Student: The target is a nucleotidyltransferase domain-containing protein from Myxococcia, possibly just one domain of it. The site spans a helix near its C-terminus and neighboring strands and loops.

The target sequence is: MTERQIRKAIAKVLAGFSAELRGVRVVLFGSRARGTARPRSDYDLGLLGSGRLDARLLFDIRDALERLPTLARFDVVDLGRSDEQFRSRVLEHAEVIFHA

The starting antibody Fv, numbered sequentially along each chain, is: VH: QVQLPESGPRLVKPSETLSLTCSVSGESISKSRRLWTWIRQHPGKGLEWIGNIDHDGSTNYSPSLKTRLTISIDTSKNQFYLRLNSATAADTAVYYCARATTLASDIGPILLGIDVWGQGTTVTVSS VL: DIVMTQSPLSLPVTPGEPASISCRSSQSLFNIQGGNSLDWYLQKPGQSPQLLIYLNFLRASGVPDRFSGSGSGTYFTLKISRVEAEDVGVYYCMQSFQASSTFGQGTKVEIK

Tutor: All structures and binding outcomes here are computed, not measured. Each step modifies the incumbent, the best design so far.

Student: Heavy-chain L103, in CDR-H3, rests against target V27, A94 and V96. Is it true that L103V would leave binding unaffected?

Tutor: No, predicted binding drops sharply, and no reliable complex emerges. Valine is still hydrophobic, but probably too short to fill this nonpolar patch.

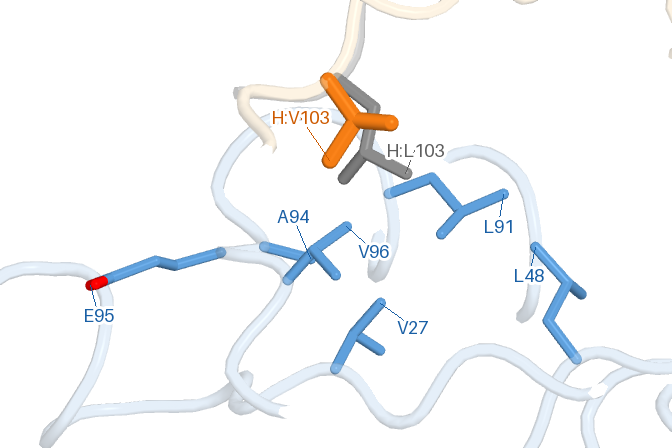
Heavy-chain L103V near target V27, A94 and V96, with the old side chain gray, the new one orange and target residues blue. Dashes in these pictures mark polar contacts in a single prediction; the text follows the consensus of the predictions, so the two can differ.

Student: In CDR-L2, light-chain F57 lies against target G49 and S50, and light-chain L58 against target R87. Does the F57W, L58D variant outperform the incumbent?

Tutor: No, it is predicted to underperform badly, with no dependable placement. Tryptophan may be too bulky, or aspartate may sacrifice packing along the arginine's hydrocarbon stem despite its complementary charge.

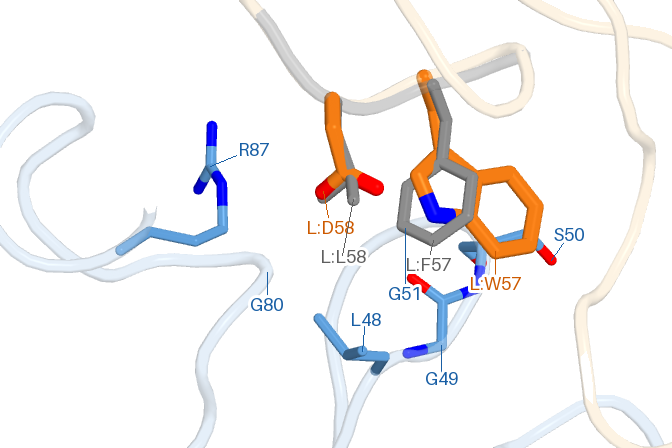
Light-chain F57W and L58D overlaid on the incumbent's pose, near target G49, S50 and R87.

Student: Heavy-chain L103S alters the leucine on that nonpolar patch, and light-chain G34Q replaces a CDR-L1 glycine whose backbone hydrogen-bonds to target R25. Would this variant lose grip?

Tutor: Yes, its modelled grip loosens greatly, leaving its contacts uncertain. Serine likely gives up hydrophobic packing, while glutamine could crowd the light-chain loop.

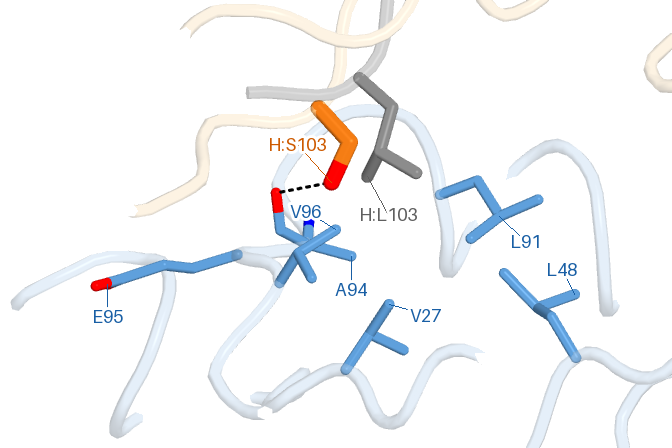
Heavy-chain L103S near target V27, A94 and V96.

Student: Heavy-chain R33, in CDR-H1, hydrogen-bonds to the backbone of target E92 and A94 and touches H93. Light-chain R59, in CDR-L2, salt-bridges target E84 and bonds through its backbone to target R87. Would skipping heavy-chain R33A with light-chain R59L mean missing a better binder?

Tutor: No, computed binding declines steeply, without a clear docking arrangement. Neither replacement side chain can form hydrogen bonds or salt bridges, so either could be responsible.

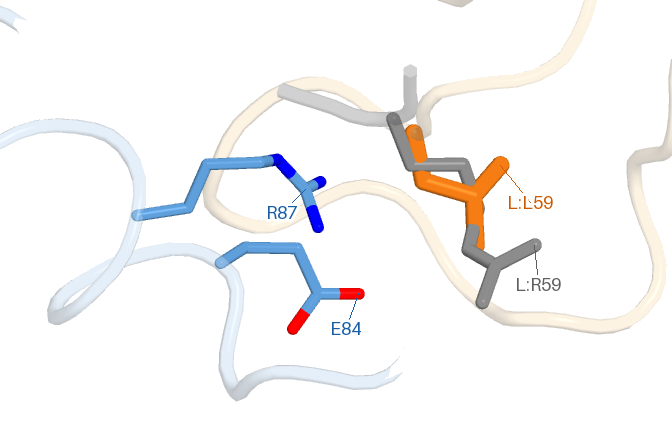
Light-chain R59L near target E84 and R87.

Student: Light-chain S61, in CDR-L2, only grazes target E84 and Q85. Would S61T leave binding unaffected?

Tutor: Yes, predicted binding is essentially unaffected, so the change is not kept. Threonine hydrogen-bonds to the backbone of target E84 and leans on Q85, but these contacts bring no evident gain.

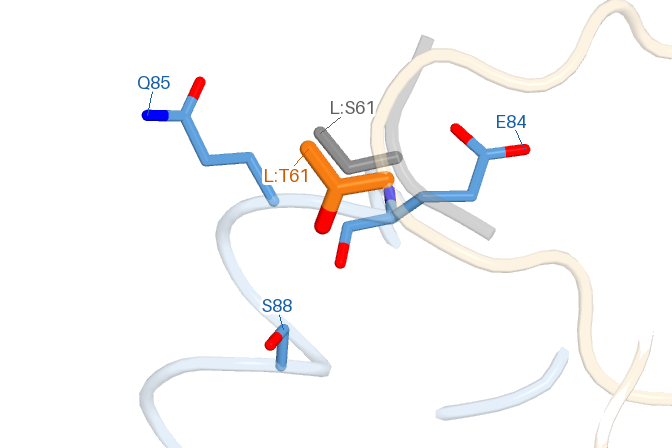
Light-chain S61T near target E84, Q85 and S88.

Student: Light-chain G34 bonds to target R25, which light-chain G35 just brushes. Does G34N with G35V beat the incumbent?

Tutor: No, it falls far behind in the prediction, and its position is unresolved. Glycine permits backbone angles that other residues resist, so this loop may need flexibility or room at one or both positions.

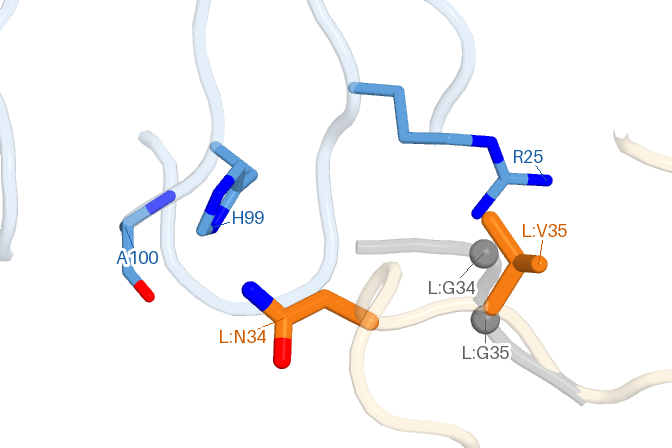
Light-chain G34N and G35V overlaid on the incumbent's pose, near target R25, H99 and A100.

Student: Heavy-chain D106, in CDR-H3, hardly reaches target H99. Would D106N loosen the grip?

Tutor: No, the expected grip stays about the same, and the incumbent stands. Asparagine hydrogen-bonds to target H99, perhaps merely replacing a bond to water.

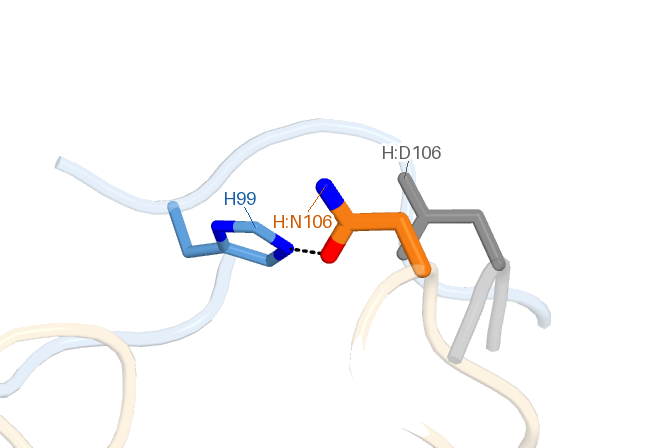
Heavy-chain D106N beside target H99.

Student: Heavy-chain L112, in CDR-H3, contacts target L91, and light-chain L58 contacts target R87. I'm tempted to drop heavy-chain L112Y with light-chain L58Y. Would I miss a better binder?

Tutor: No, drop it; predicted binding declines heavily, with no trustworthy structure. A rigid, larger tyrosine may not fit where one or both leucines sit.

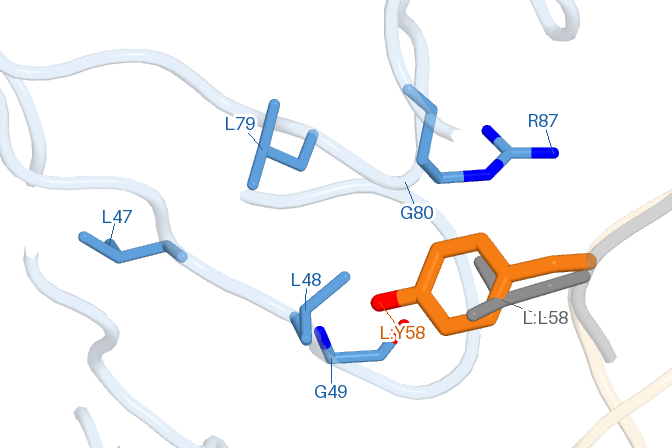
Light-chain L58Y overlaid on the incumbent's pose, near target L48, L79 and R87.

Student: Heavy-chain L103F revisits the patch around target V27, while light-chain L55I changes a CDR-L2 leucine lying against target R25. Is binding unaffected?

Tutor: No, computed binding drops sharply, and the new contacts cannot be assigned. Alongside valine and serine, phenylalanine suggests that the patch prefers leucine's size and shape, although isoleucine's different branching could also explain this loss.

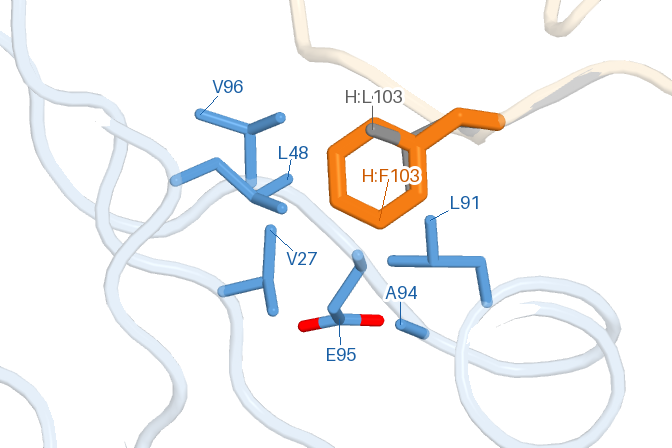
Heavy-chain L103F overlaid on the incumbent's pose, near target V27, A94 and V96.

Student: Heavy-chain R34, in CDR-H1, forms a salt bridge with target E92. Does R34N outperform the incumbent?

Tutor: No, it is predicted to do far worse, with no convincing bound arrangement. Asparagine is shorter and neutral, so this lone change suggests that a positive charge reaching target E92 matters.

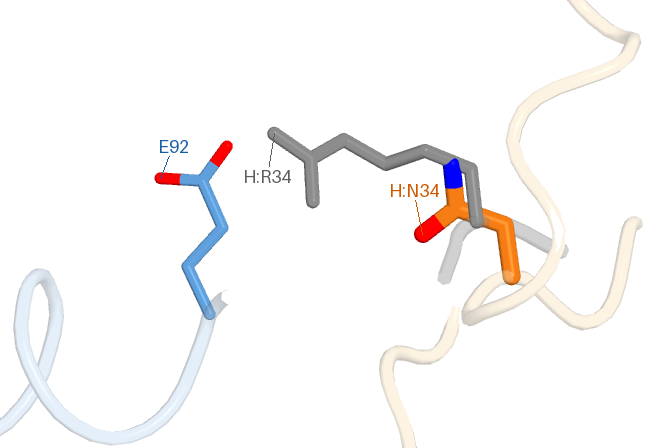
Heavy-chain R34N beside target E92.

Student: Heavy-chain L112F replaces the leucine against target L91, and light-chain S61R the serine skimming target E84 and Q85. Would that variant lose grip?

Tutor: Yes, its modelled grip is much looser, and its placement is uncertain. Both aromatic replacements of heavy-chain L112 accompany large losses, hinting at crowding, but neither comes alone, and the added arginine could contribute here.

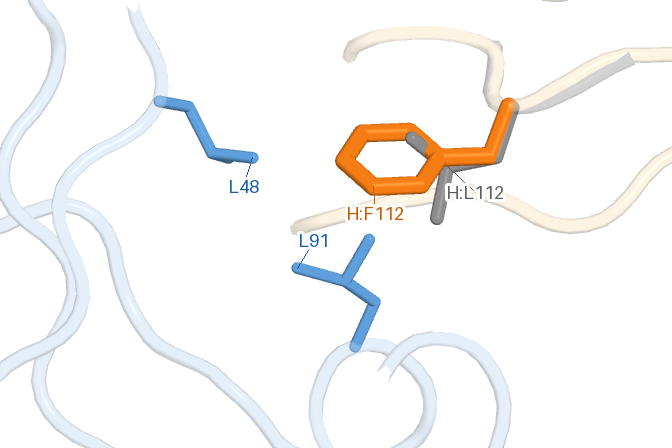
Heavy-chain L112F near target L48 and L91.

Student: In CDR-H3, heavy-chain T101 has no lasting target contact, and heavy-chain D106 only grazes target H99. Would dropping T101R with D106G mean missing a better binder?

Tutor: Yes, keep it; it is predicted to bind better and replaces the starting design as incumbent. Heavy-chain R101 salt-bridges target E92 and lies against target S88, hydrogen-bonding to its side chain and backbone. Arginine's reach and charge plausibly help, though the glycine, without steady contacts itself, might ease the loop's fit. Target H99 trades a hydrogen bond with light-chain Q33 for one with the light-chain I32 backbone, and light-chain R59 loses its packing against target E84.

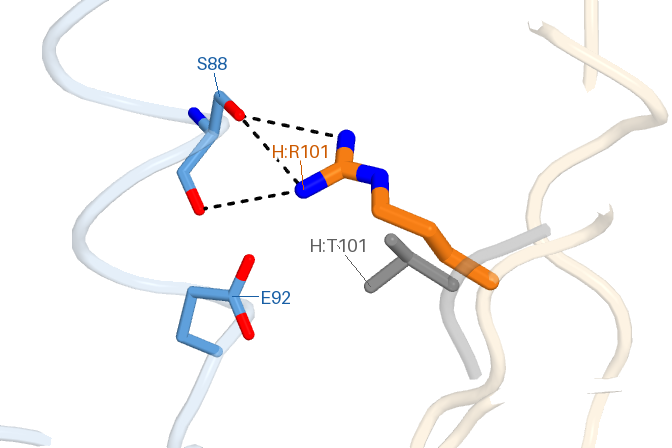
Heavy-chain T101R near target S88 and E92.

Student: Light-chain F30, in CDR-L1, brushes target G23, and light-chain L55 rests on target R25. Is it true that F30L with L55Y would leave binding unaffected?

Tutor: No, expected binding falls far below the new incumbent's, without a reliable structure. Tyrosine might crowd target R25, or removing the phenylalanine might unsettle CDR-L1.

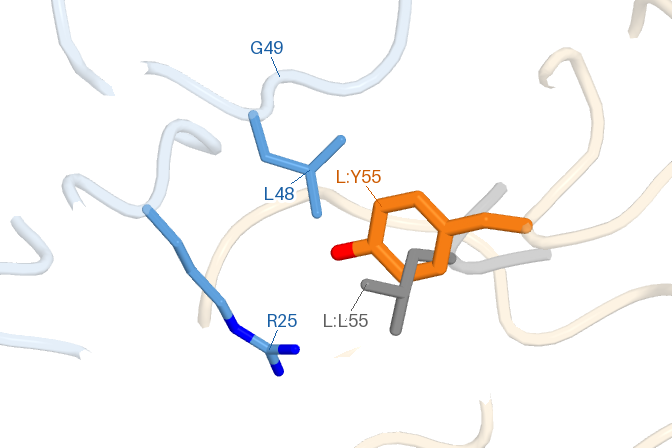
Light-chain L55Y near target R25, L48 and G49.

Student: Heavy-chain A104, in CDR-H3, touches target E95 and shares a backbone hydrogen bond with target V96. Does A104P outperform the incumbent?

Tutor: Yes, it outperforms in the prediction and is carried forward. Proline only skims target A94 and V96, so its contacts don't explain the gain; it may stiffen the loop in a useful shape. Light-chain F30 now rests on target G23, and the light-chain I32 backbone switches its bond from target H99 to the G23 backbone.

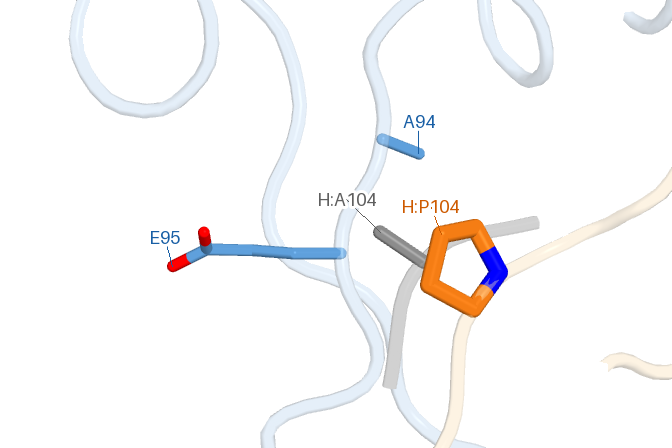
Heavy-chain A104P near target A94 and E95.

Student: In CDR-L1, light-chain N31 scarcely meets target G23, while light-chain Q33 lies against target H99. Would N31D with Q33T lose grip?

Tutor: No, its predicted grip tightens greatly, making it the incumbent. Light-chain D31 salt-bridges target R25, while light-chain T33 hydrogen-bonds to that arginine and nestles against it and target V96. Surrounding a positive side chain with a carboxylate and a hydroxyl probably helps, though their shares cannot be separated.

Other contacts shift too. Light-chain I32 and G34 give up their previous bonds to pair with the backbone of target A100 and G23, respectively. Light-chain F30 leaves target G23, and heavy-chain L103 gains contact with target E95.

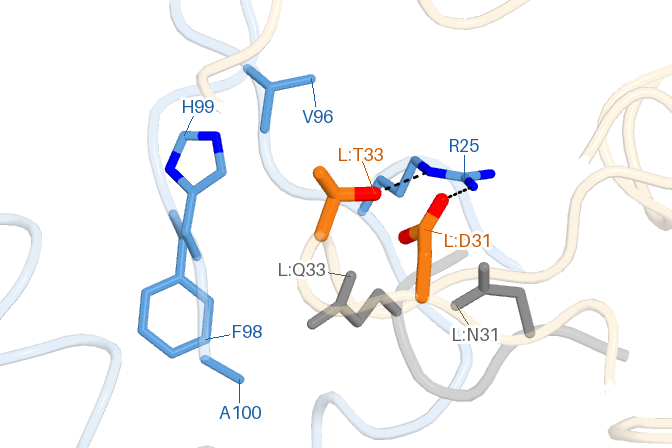
Light-chain N31D and Q33T near target R25, V96 and H99.

Student: Which design is best overall?

Tutor: The one carrying heavy-chain T101R, A104P and D106G with light-chain N31D and Q33T. Its predicted binding is far better than the starting design's, and its interface is modelled with confidence.

Its sequence is: VH: QVQLPESGPRLVKPSETLSLTCSVSGESISKSRRLWTWIRQHPGKGLEWIGNIDHDGSTNYSPSLKTRLTISIDTSKNQFYLRLNSATAADTAVYYCARARTLPSGIGPILLGIDVWGQGTTVTVSS VL: DIVMTQSPLSLPVTPGEPASISCRSSQSLFDITGGNSLDWYLQKPGQSPQLLIYLNFLRASGVPDRFSGSGSGTYFTLKISRVEAEDVGVYYCMQSFQASSTFGQGTKVEIK

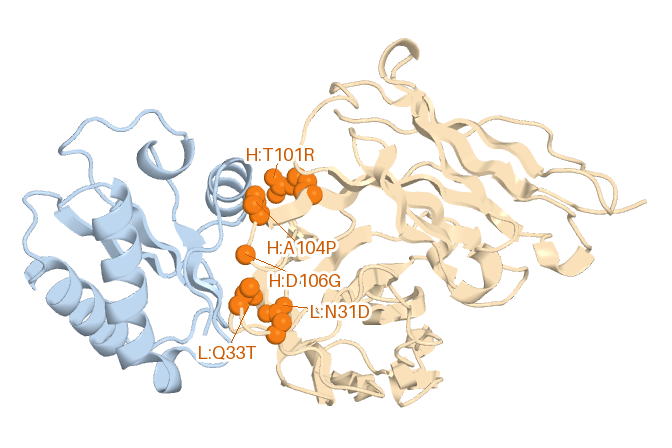
The whole final complex, with the target pale blue, the binder pale orange and side chains that differ from the start as orange spheres.

Student: So what does this target want from a binder?

Tutor: The predictions favor complementary charges around closely fitted hydrophobic contacts. Target E92 takes long, positive side chains: heavy-chain K31, R34 and R101, with heavy-chain R33 bonding to its backbone. Target R25 takes acidic light-chain D31 and small, polar light-chain T33. Leucine suits heavy-chain 103, against target V27, A94 and V96, and probably heavy-chain 112, against target L91. Proline is favored at heavy-chain 104.

The clearest things to avoid are shortening heavy-chain L103 and giving up the arginine at heavy-chain 34. Paired changes also caution, less conclusively, against aromatics at heavy-chain 112, replacing light-chain G34 and G35, and disturbing light-chain L55, F57, L58 or R59. An extra peripheral hydrogen bond alone brings little predicted benefit.